# Side-chain substitutions in a minibinder against a Dokdonia protein

The target is a CarboxypepD_reg-like domain-containing protein from Dokdonia.

Target sequence: MSYGQIEIRGKVISEYTKEPIWTGYEIKPNIEKHPISYSSEDGSYLIEYLEPNKEYEIILLVYGYEKPLKYIVKTNNGITYKDFLIEPNCNWKTKAQNDWDTSKAQFLLFGSIAPIMNTKADDSFEKKYGIEYFDFGCQPPTFECIIMYNEKIAELMDEKYGKTWRDKARKDIIGL

Starting minibinder: GTEGYLAAAEQFTDDEFLAYLGALLKQFRKSLRKRPDEDDDLVAHVREDVLIVEDLIERTEAAR

Modelled complex:
């Protein structure tokens, strides 16, 4: 038995998309061996060199959340497995429906380094379907919020126009 | 932030960058026109970008 094997392991996953969330994390009480760390691309995290049978506070620094998310985890005598399912911080399906009902609905874009401008075809799409593109620039909301919104708008578009609009829509609409 | 726009600027002459920023500002303002409520979540995420773009236009014009 290795006495240096008291660990907490798991994944940080979006409850909505079921995809991994890359996030910063830290643990308290914080000891010299536990600097702020970041989860892997697959959402995995690992915290080593812990004491057995002790309560710790794990703090997640998730992009787009104003406040850190905090969880109490108690270690056992070995590896403690704890996945974090992160609920969306938004209700953008409801927002999308309300926007649709009030003629404010848009397709949301999340650009790369800088926003990509509409082409003439994109302008024609907006005019034909009465729906505009909205680019967040460099400060997007959480990815899940955008996906919720766009999925709902796409459902409403399918209902009103059938699915042919999808062939002419911009390819950078998130969640489609 | 400002850093993304400045990185994009490296690919442009000053005149090309001004044209890009001008078109972008027009596009942002068009999108925001439908959302006069300052408490609208979408507005909050774009308003800072509008201010940055306006400042970059002014600074780029001054440097020409």
């Amino acid at each position: 038995m290795s006495y240096g094997q008291i660990e907490i392991r798991g994944k940080v996953i979006s409850e909505y998309t079921k995809e991994p969330i890359w996030t910063g994390y830290e643990i308290k009480p914080n000891i010299e061996k536990h600097p702020i760390s970041y989860s892997s691309e697959d959402g995995s995290y690992l915290i080593e060199y812990l004491e057995p049978n002790k309560e710790y506070e794990i703090i997640l620094l998730v992009y787009g959340y104003e406040k850190p998310l905090k969880y109490i985890v108690k270690t056992n005598n070995g590896i403690t497995y704890k996945d974090f399912l992160i609920e969306p911080n938004c209700n953008w399906k409801t927002k999308a429906q309300n926007d649709w009902d009030t003629s404010k609905a848009q397709f949301l874009l999340f650009g790369s380094i800088a926003p990509i401008m509409n082409t003439k075809a994109d302008d024609s799409f907006e005019k034909k379907y009465g729906i505009e593109y909205f680019d967040f620039g460099c400060q997007p909301p959480t990815f899940e919020c955008i996906i919720m919104y766009n999925e709902k708008i796409a459902e409403l578009m399918d209902e009103k126009y059938g699915k042919t609009w999808r062939d002419k829509a911009r390819k950078d609409i998130i969640g489609l | 932030g400002t850093e993304g726009y400045l990185a994009a600027a490296e690919q442009f002459t000053d005149d090309e960058f001004l044209a890009y920023l001008g078109a972008l500002l027009k596009q942002f303002r068009k999108s925001l026109r439908k959302r006069p409520d300052e408490d609208d979540d979408l507005v909050a995420h774009v308003r800072e970008d509008v201010l940055i773009v306006e400042d970059l236009i002014e600074r780029t014009e001054a440097a020409r």

Every structure and binding effect described here is a computational prediction, not a measurement.

## Helix 2 of the binder

The first candidate carries K34Y, and its predicted engagement of the target wanes relative to the starting design, which serves as the reference. Binder K34, late in helix 2, only grazes target S103, K104 and E132. The tyrosine candidate cannot be placed reliably on the target, and such faint original contacts do not explain the loss.

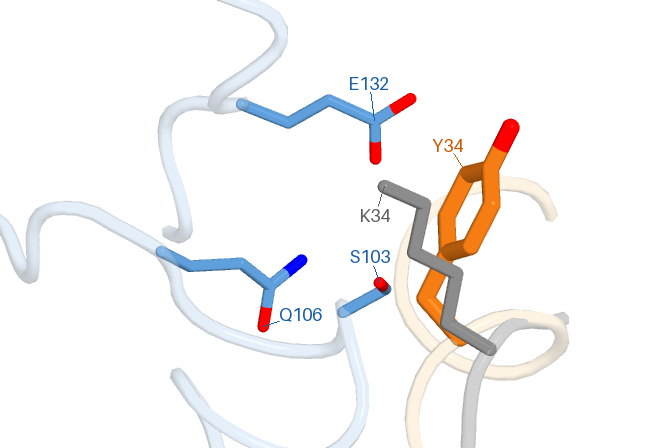
K34Y laid onto the reference pose near target S103, Q106 and E132, with the old side chain gray, the new one orange and target residues blue. Dashes in these pictures mark polar contacts in a single prediction; the text counts only contacts that most of the models share.

Under K34M/D40E, modelled binding is worse, and the pose is uncertain. Methionine removes the charge at binder position 34, while glutamate lengthens the loop residue that forms a salt bridge with target K95. Both replacements of K34 lose a positive charge near target E132, which may matter, although D40E could also be responsible here.

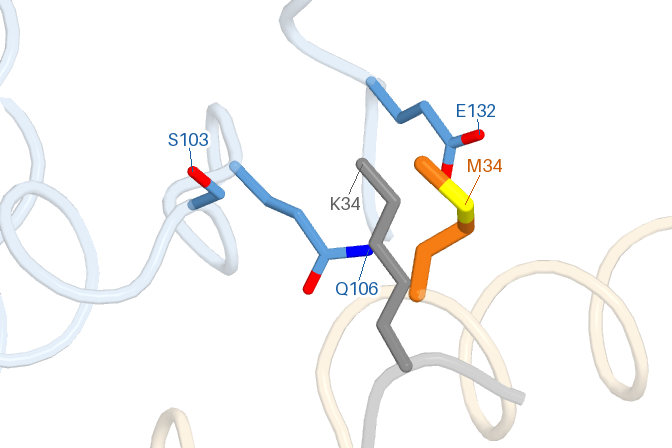
K34M laid onto the reference pose, with target S103, Q106 and E132.

The predicted consequence of F28V/S31M is weakened binding. In the reference, binder F28 rests against target G137, while S31 lies on target F134 and hydrogen-bonds to the backbone of Y133. The substitutions remove a ring and a hydroxyl together, and with no dependable pose, their effects cannot be separated.

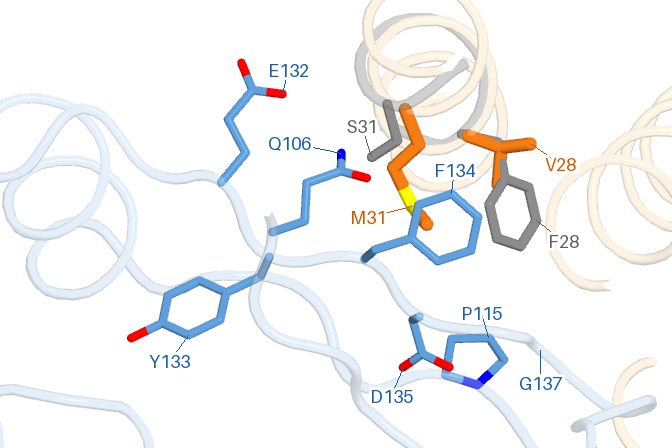
F28V/S31M laid onto the reference pose, with target residues including Y133, F134 and G137.

## Helix 3 and the loop before it

With L42D/V46F, the binder is expected to hold the target less firmly. Binder L42 sits in a largely hydrophobic patch formed by target W92, K95, L108, F134 and F136, and V46 touches the same two phenylalanines. No trustworthy pose emerges. Burying aspartate there would be costly because its charge must shed water, and the larger ring at 46 might add crowding.

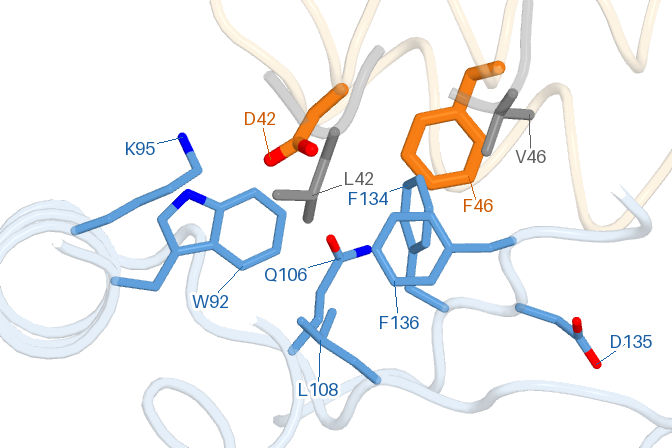
L42D/V46F laid onto the reference pose, with target residues including W92, L108, F134 and F136.

Introduced into the reference, H45Q produces a predicted loss in binding. Binder H45 lies against target F136 and P141 and hydrogen-bonds to the backbone of Q139. Glutamine can also form hydrogen bonds, yet its placement is uncertain, suggesting that the flat ring matters too.

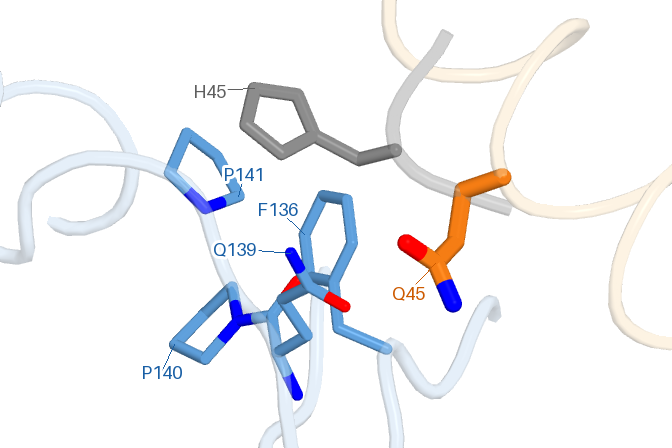
H45Q with target F136, Q139, P140 and P141.

Benchmarked against the reference, the D49A candidate ranks lower for predicted binding and lacks a reliable pose. Binder D49, further along helix 3, hydrogen-bonds to the backbone of target C138. Alanine's methyl group cannot do this, so a polar side chain may be useful at this edge.

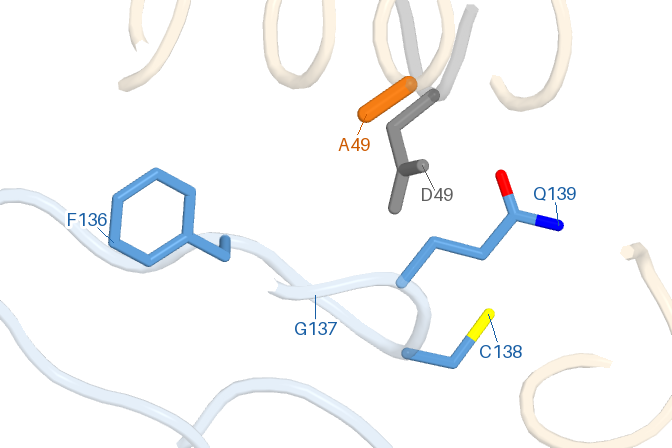
D49A with target F136, G137, C138 and Q139.

Modelled engagement by the R35Q/L42D candidate declines, and its position on the target is unresolved. Binder R35 reaches from the loop to form a salt bridge with target D99 and hydrogen bonds with Q106, Y149 and the backbone of K104, despite the nearby positive charges of K95 and K104. Glutamine cannot keep the salt bridge, but aspartate at 42 could explain the loss by itself.

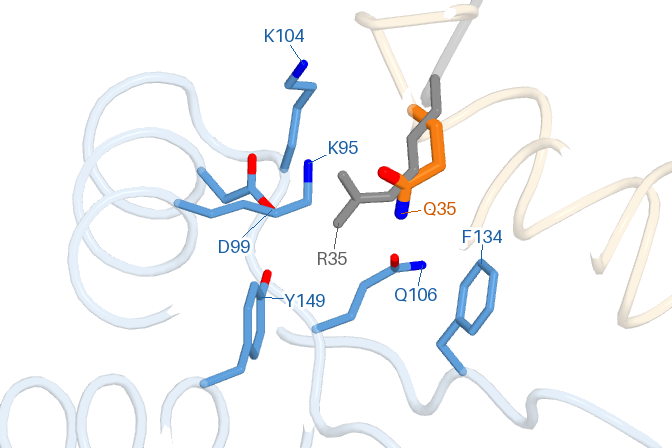
R35Q laid onto the reference pose, with target residues including D99, K104, Q106 and Y149.

## The N-terminus and the aromatic patch

Under G1N/L42F, predicted binding is better, and this candidate replaces the starting design as the reference. Binder position 1 only brushes target C138 and Q139, before and after. F42 meets the same target residues as leucine did, and its broader ring plausibly fits better among W92, F134 and F136.

Elsewhere, binder K30 and K34 gain salt bridges with target E132, and binder E38 gains one with target K95. Hydrogen bonds disappear from binder S31, R35 and D49 to target Y133, Y149 and C138, respectively. With two substitutions and so much rearrangement, the credit cannot be assigned.

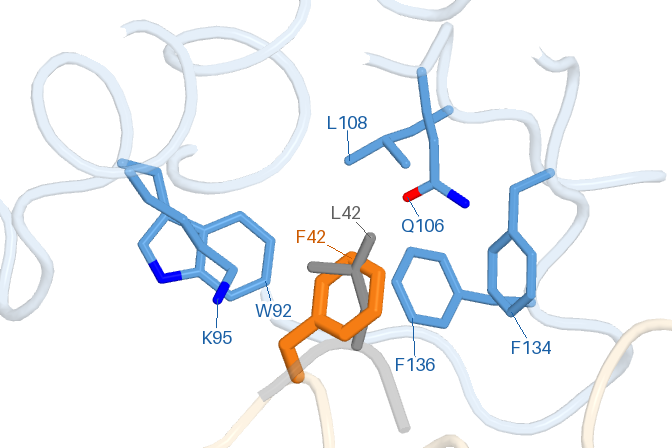
L42F with target residues including W92, K95, L108, F134 and F136.

The computed consequence of F28S is strengthened binding, so it is carried forward. Binder F28 now rests on target F134, which serine scarcely reaches. Meanwhile binder D40 gains packing against target K95, and binder D41 packs against and hydrogen-bonds to target W92. The lost local contact does not explain the gain, but the smaller side chain may let the binder settle differently.

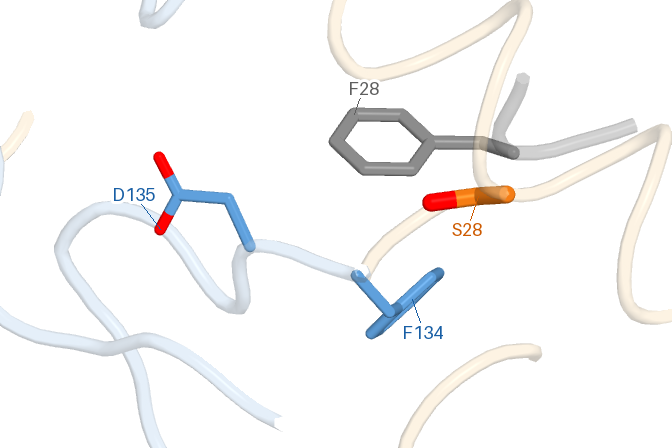
F28S with target F134 and D135.

With N1G, the binder is predicted to hold the target more firmly, giving a new reference. The restored glycine lies only loosely near target C138 and Q139, while binder A8 gains contact with target I113. Asparagine is evidently dispensable here, which points to L42F as the likelier source of their joint gain.

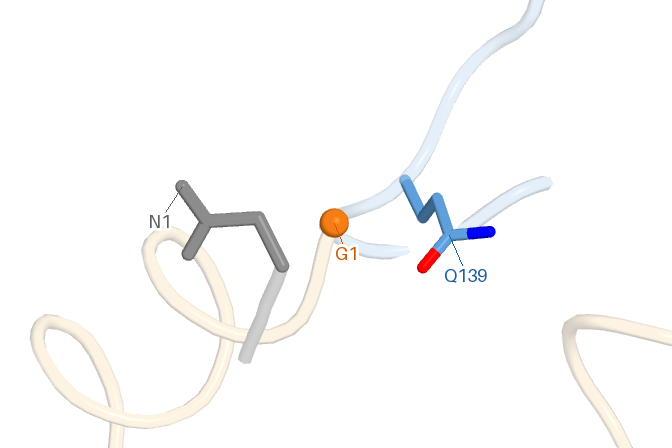
N1G with target Q139.

Introduced into this reference, E38D/F42H produces a large loss in modelled binding and leaves no credible pose. Binder E38 forms salt bridges with target K95 and K104, close to the like-charged D99, and the shorter aspartate may not reach as well. Histidine keeps a ring at binder position 42 but makes it more polar. As with L42D, polarity may suit the hydrophobic patch poorly, though neither substitution is tested alone.

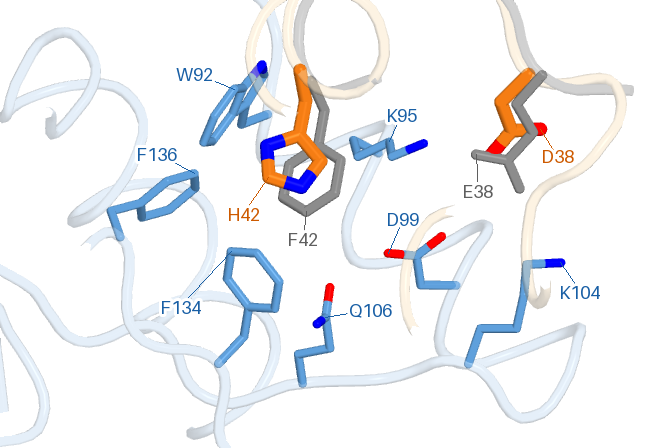
E38D/F42H laid onto the reference pose, with target residues including W92, K95, K104, F134 and F136.

Benchmarked against the reference, Y5E/R35L ranks far lower for predicted binding, with no convincing placement. Binder Y5, in helix 1, packs against target C138, and glutamate trades its ring for a charge. Leucine at 35 can make neither the salt bridge to target D99 nor the hydrogen bonds to Q106 and the K104 backbone. Either loss could be damaging.

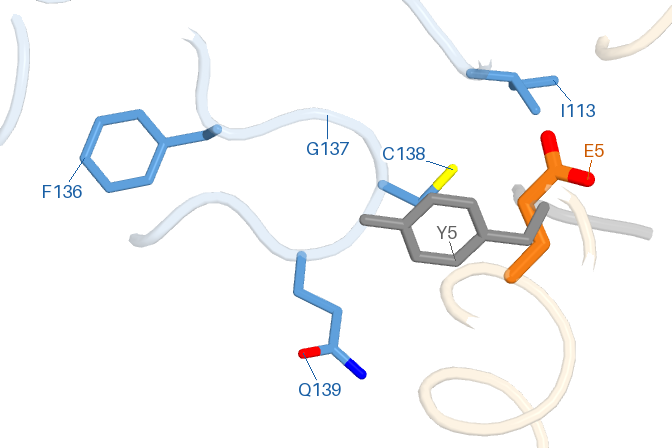
Y5E with target I113, F136, G137, C138 and Q139.

## Along the target's E132–P141 segment

Predicted engagement by the S28F/S31E/D49Q candidate intensifies, and it becomes the reference. The restored binder F28 covers target F134 and F136, where serine made little contact. E31 keeps serine's packing on target F134, although it brings a negative charge close to target E132. Q49, like the aspartate before it, only skims target Q139.

The backbones of binder G1 and G4 gain hydrogen bonds to target Q139, and binder F42 regains contact with target L108. Binder L24, R35 and H45 give up contacts with target G137, K104 and Q139, respectively. No substitution is isolated, and since F28S helped earlier, the value of that ring may depend on its neighbours.

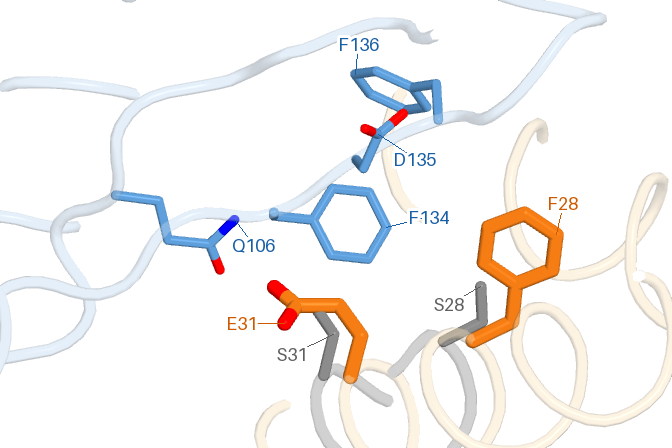
S28F and S31E with target Q106, F134, D135 and F136.

Under Q27N, modelled binding is essentially unaffected, and the reference keeps Q27. The shorter amide in helix 2 still touches target F134 and hydrogen-bonds to the backbone of D135, though it no longer packs on D135. Binder K34 gains a hydrogen bond to target Q106, and binder V46 gains contact with target F134. Either amide seems able to serve here.

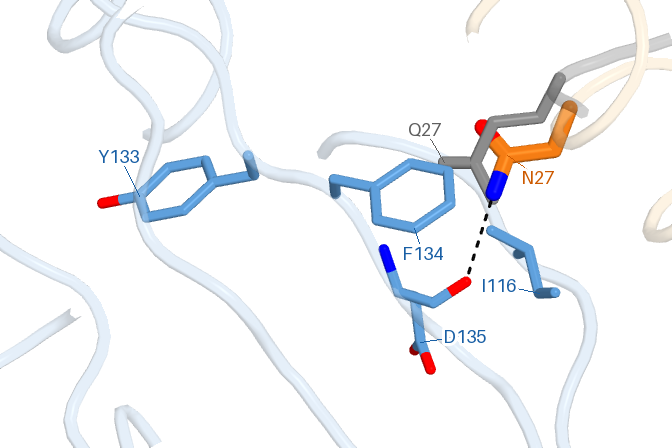
Q27N with target I116, Y133, F134 and D135.

The predicted consequence of Q49I is greatly weakened binding. Isoleucine packs against target Q139, which glutamine hardly touched. However, binder G4 loses its backbone hydrogen bond to that residue, and binder Y20 loses both packing and a backbone hydrogen bond at target C138. A branched hydrophobic group may disturb these neighbours, so added contact need not help.

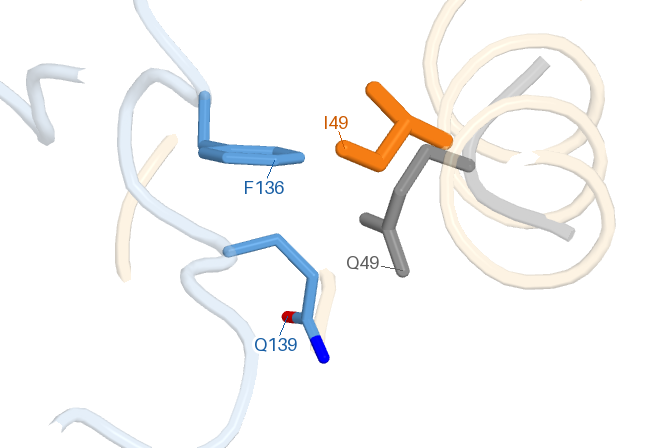
Q49I with target F136 and Q139.

With E38Q/H45N, the binder is expected to hold the target much less firmly. Neutral Q38 loses the salt bridges to target K95 and K104. N45 still touches target F136 and P141 but lacks histidine's contact with P140 and its hydrogen bond to the Q139 backbone. Binder Y5 and Q49 gain hydrogen bonds to the backbones of target C138 and Q139, respectively, while binder Y20 loses its bond to C138. Both substitutions may contribute, and the earlier H45Q result supports a role for the histidine.

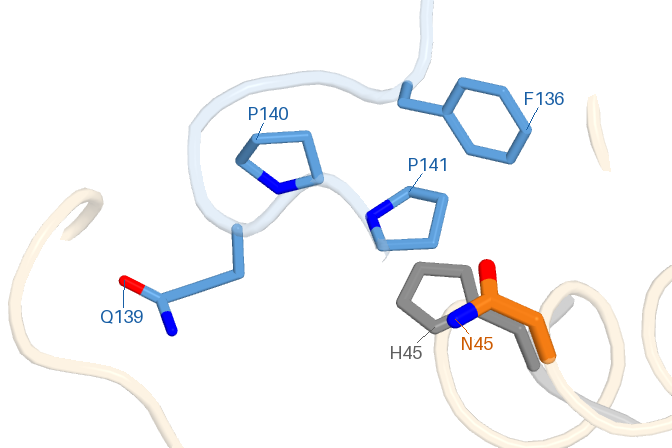
H45N with target F136, Q139, P140 and P141.

## The whole interface

The best design is the S28F/S31E/D49Q candidate. Because positions 1 and 28 have reverted, it differs from the start by S31E/L42F/D49Q. Its predicted binding is far better than the starting design's, and its interface is modelled with confidence.

Final minibinder: GTEGYLAAAEQFTDDEFLAYLGALLKQFRKELRKRPDEDDDFVAHVREQVLIVEDLIERTEAAR

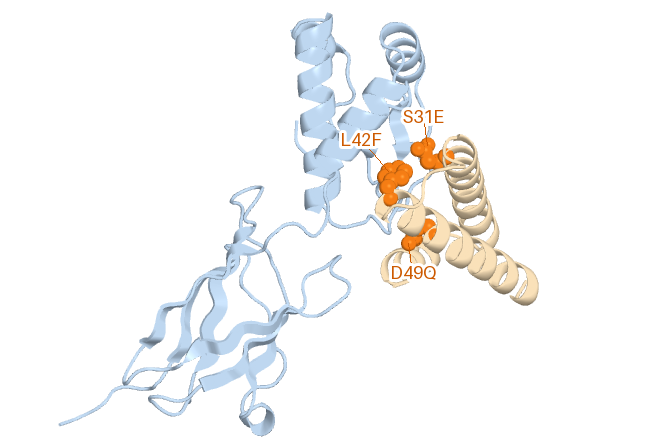
The final complex, with the target pale blue, the binder pale orange and side chains that differ from the start as orange spheres.

The predictions favor a hydrophobic ring at binder position 42, set among target W92, L108, F134 and F136. Beside it they favor H45, which combines packing on target F136, P140 and P141 with a hydrogen bond to the Q139 backbone. Binder F28 also covers the target phenylalanines, but its benefit appears to depend on context.

Around this core, the favored design pairs binder K34 with target E132, R35 with target D99, and E38 and D40 with the target's lysines, though these pairings are mostly tested in combination. Along the target's D135–Q139 stretch, the predictions accept either amide at binder position 27 and favor glycine at 1 and a polar residue at 49, with binder Y5 and Y20 retained against target C138.

They disfavor tyrosine at binder position 34, glutamine at 45, and alanine or isoleucine at 49. With less certainty, they also argue against polar residues at 42 and against removing the loop's charges.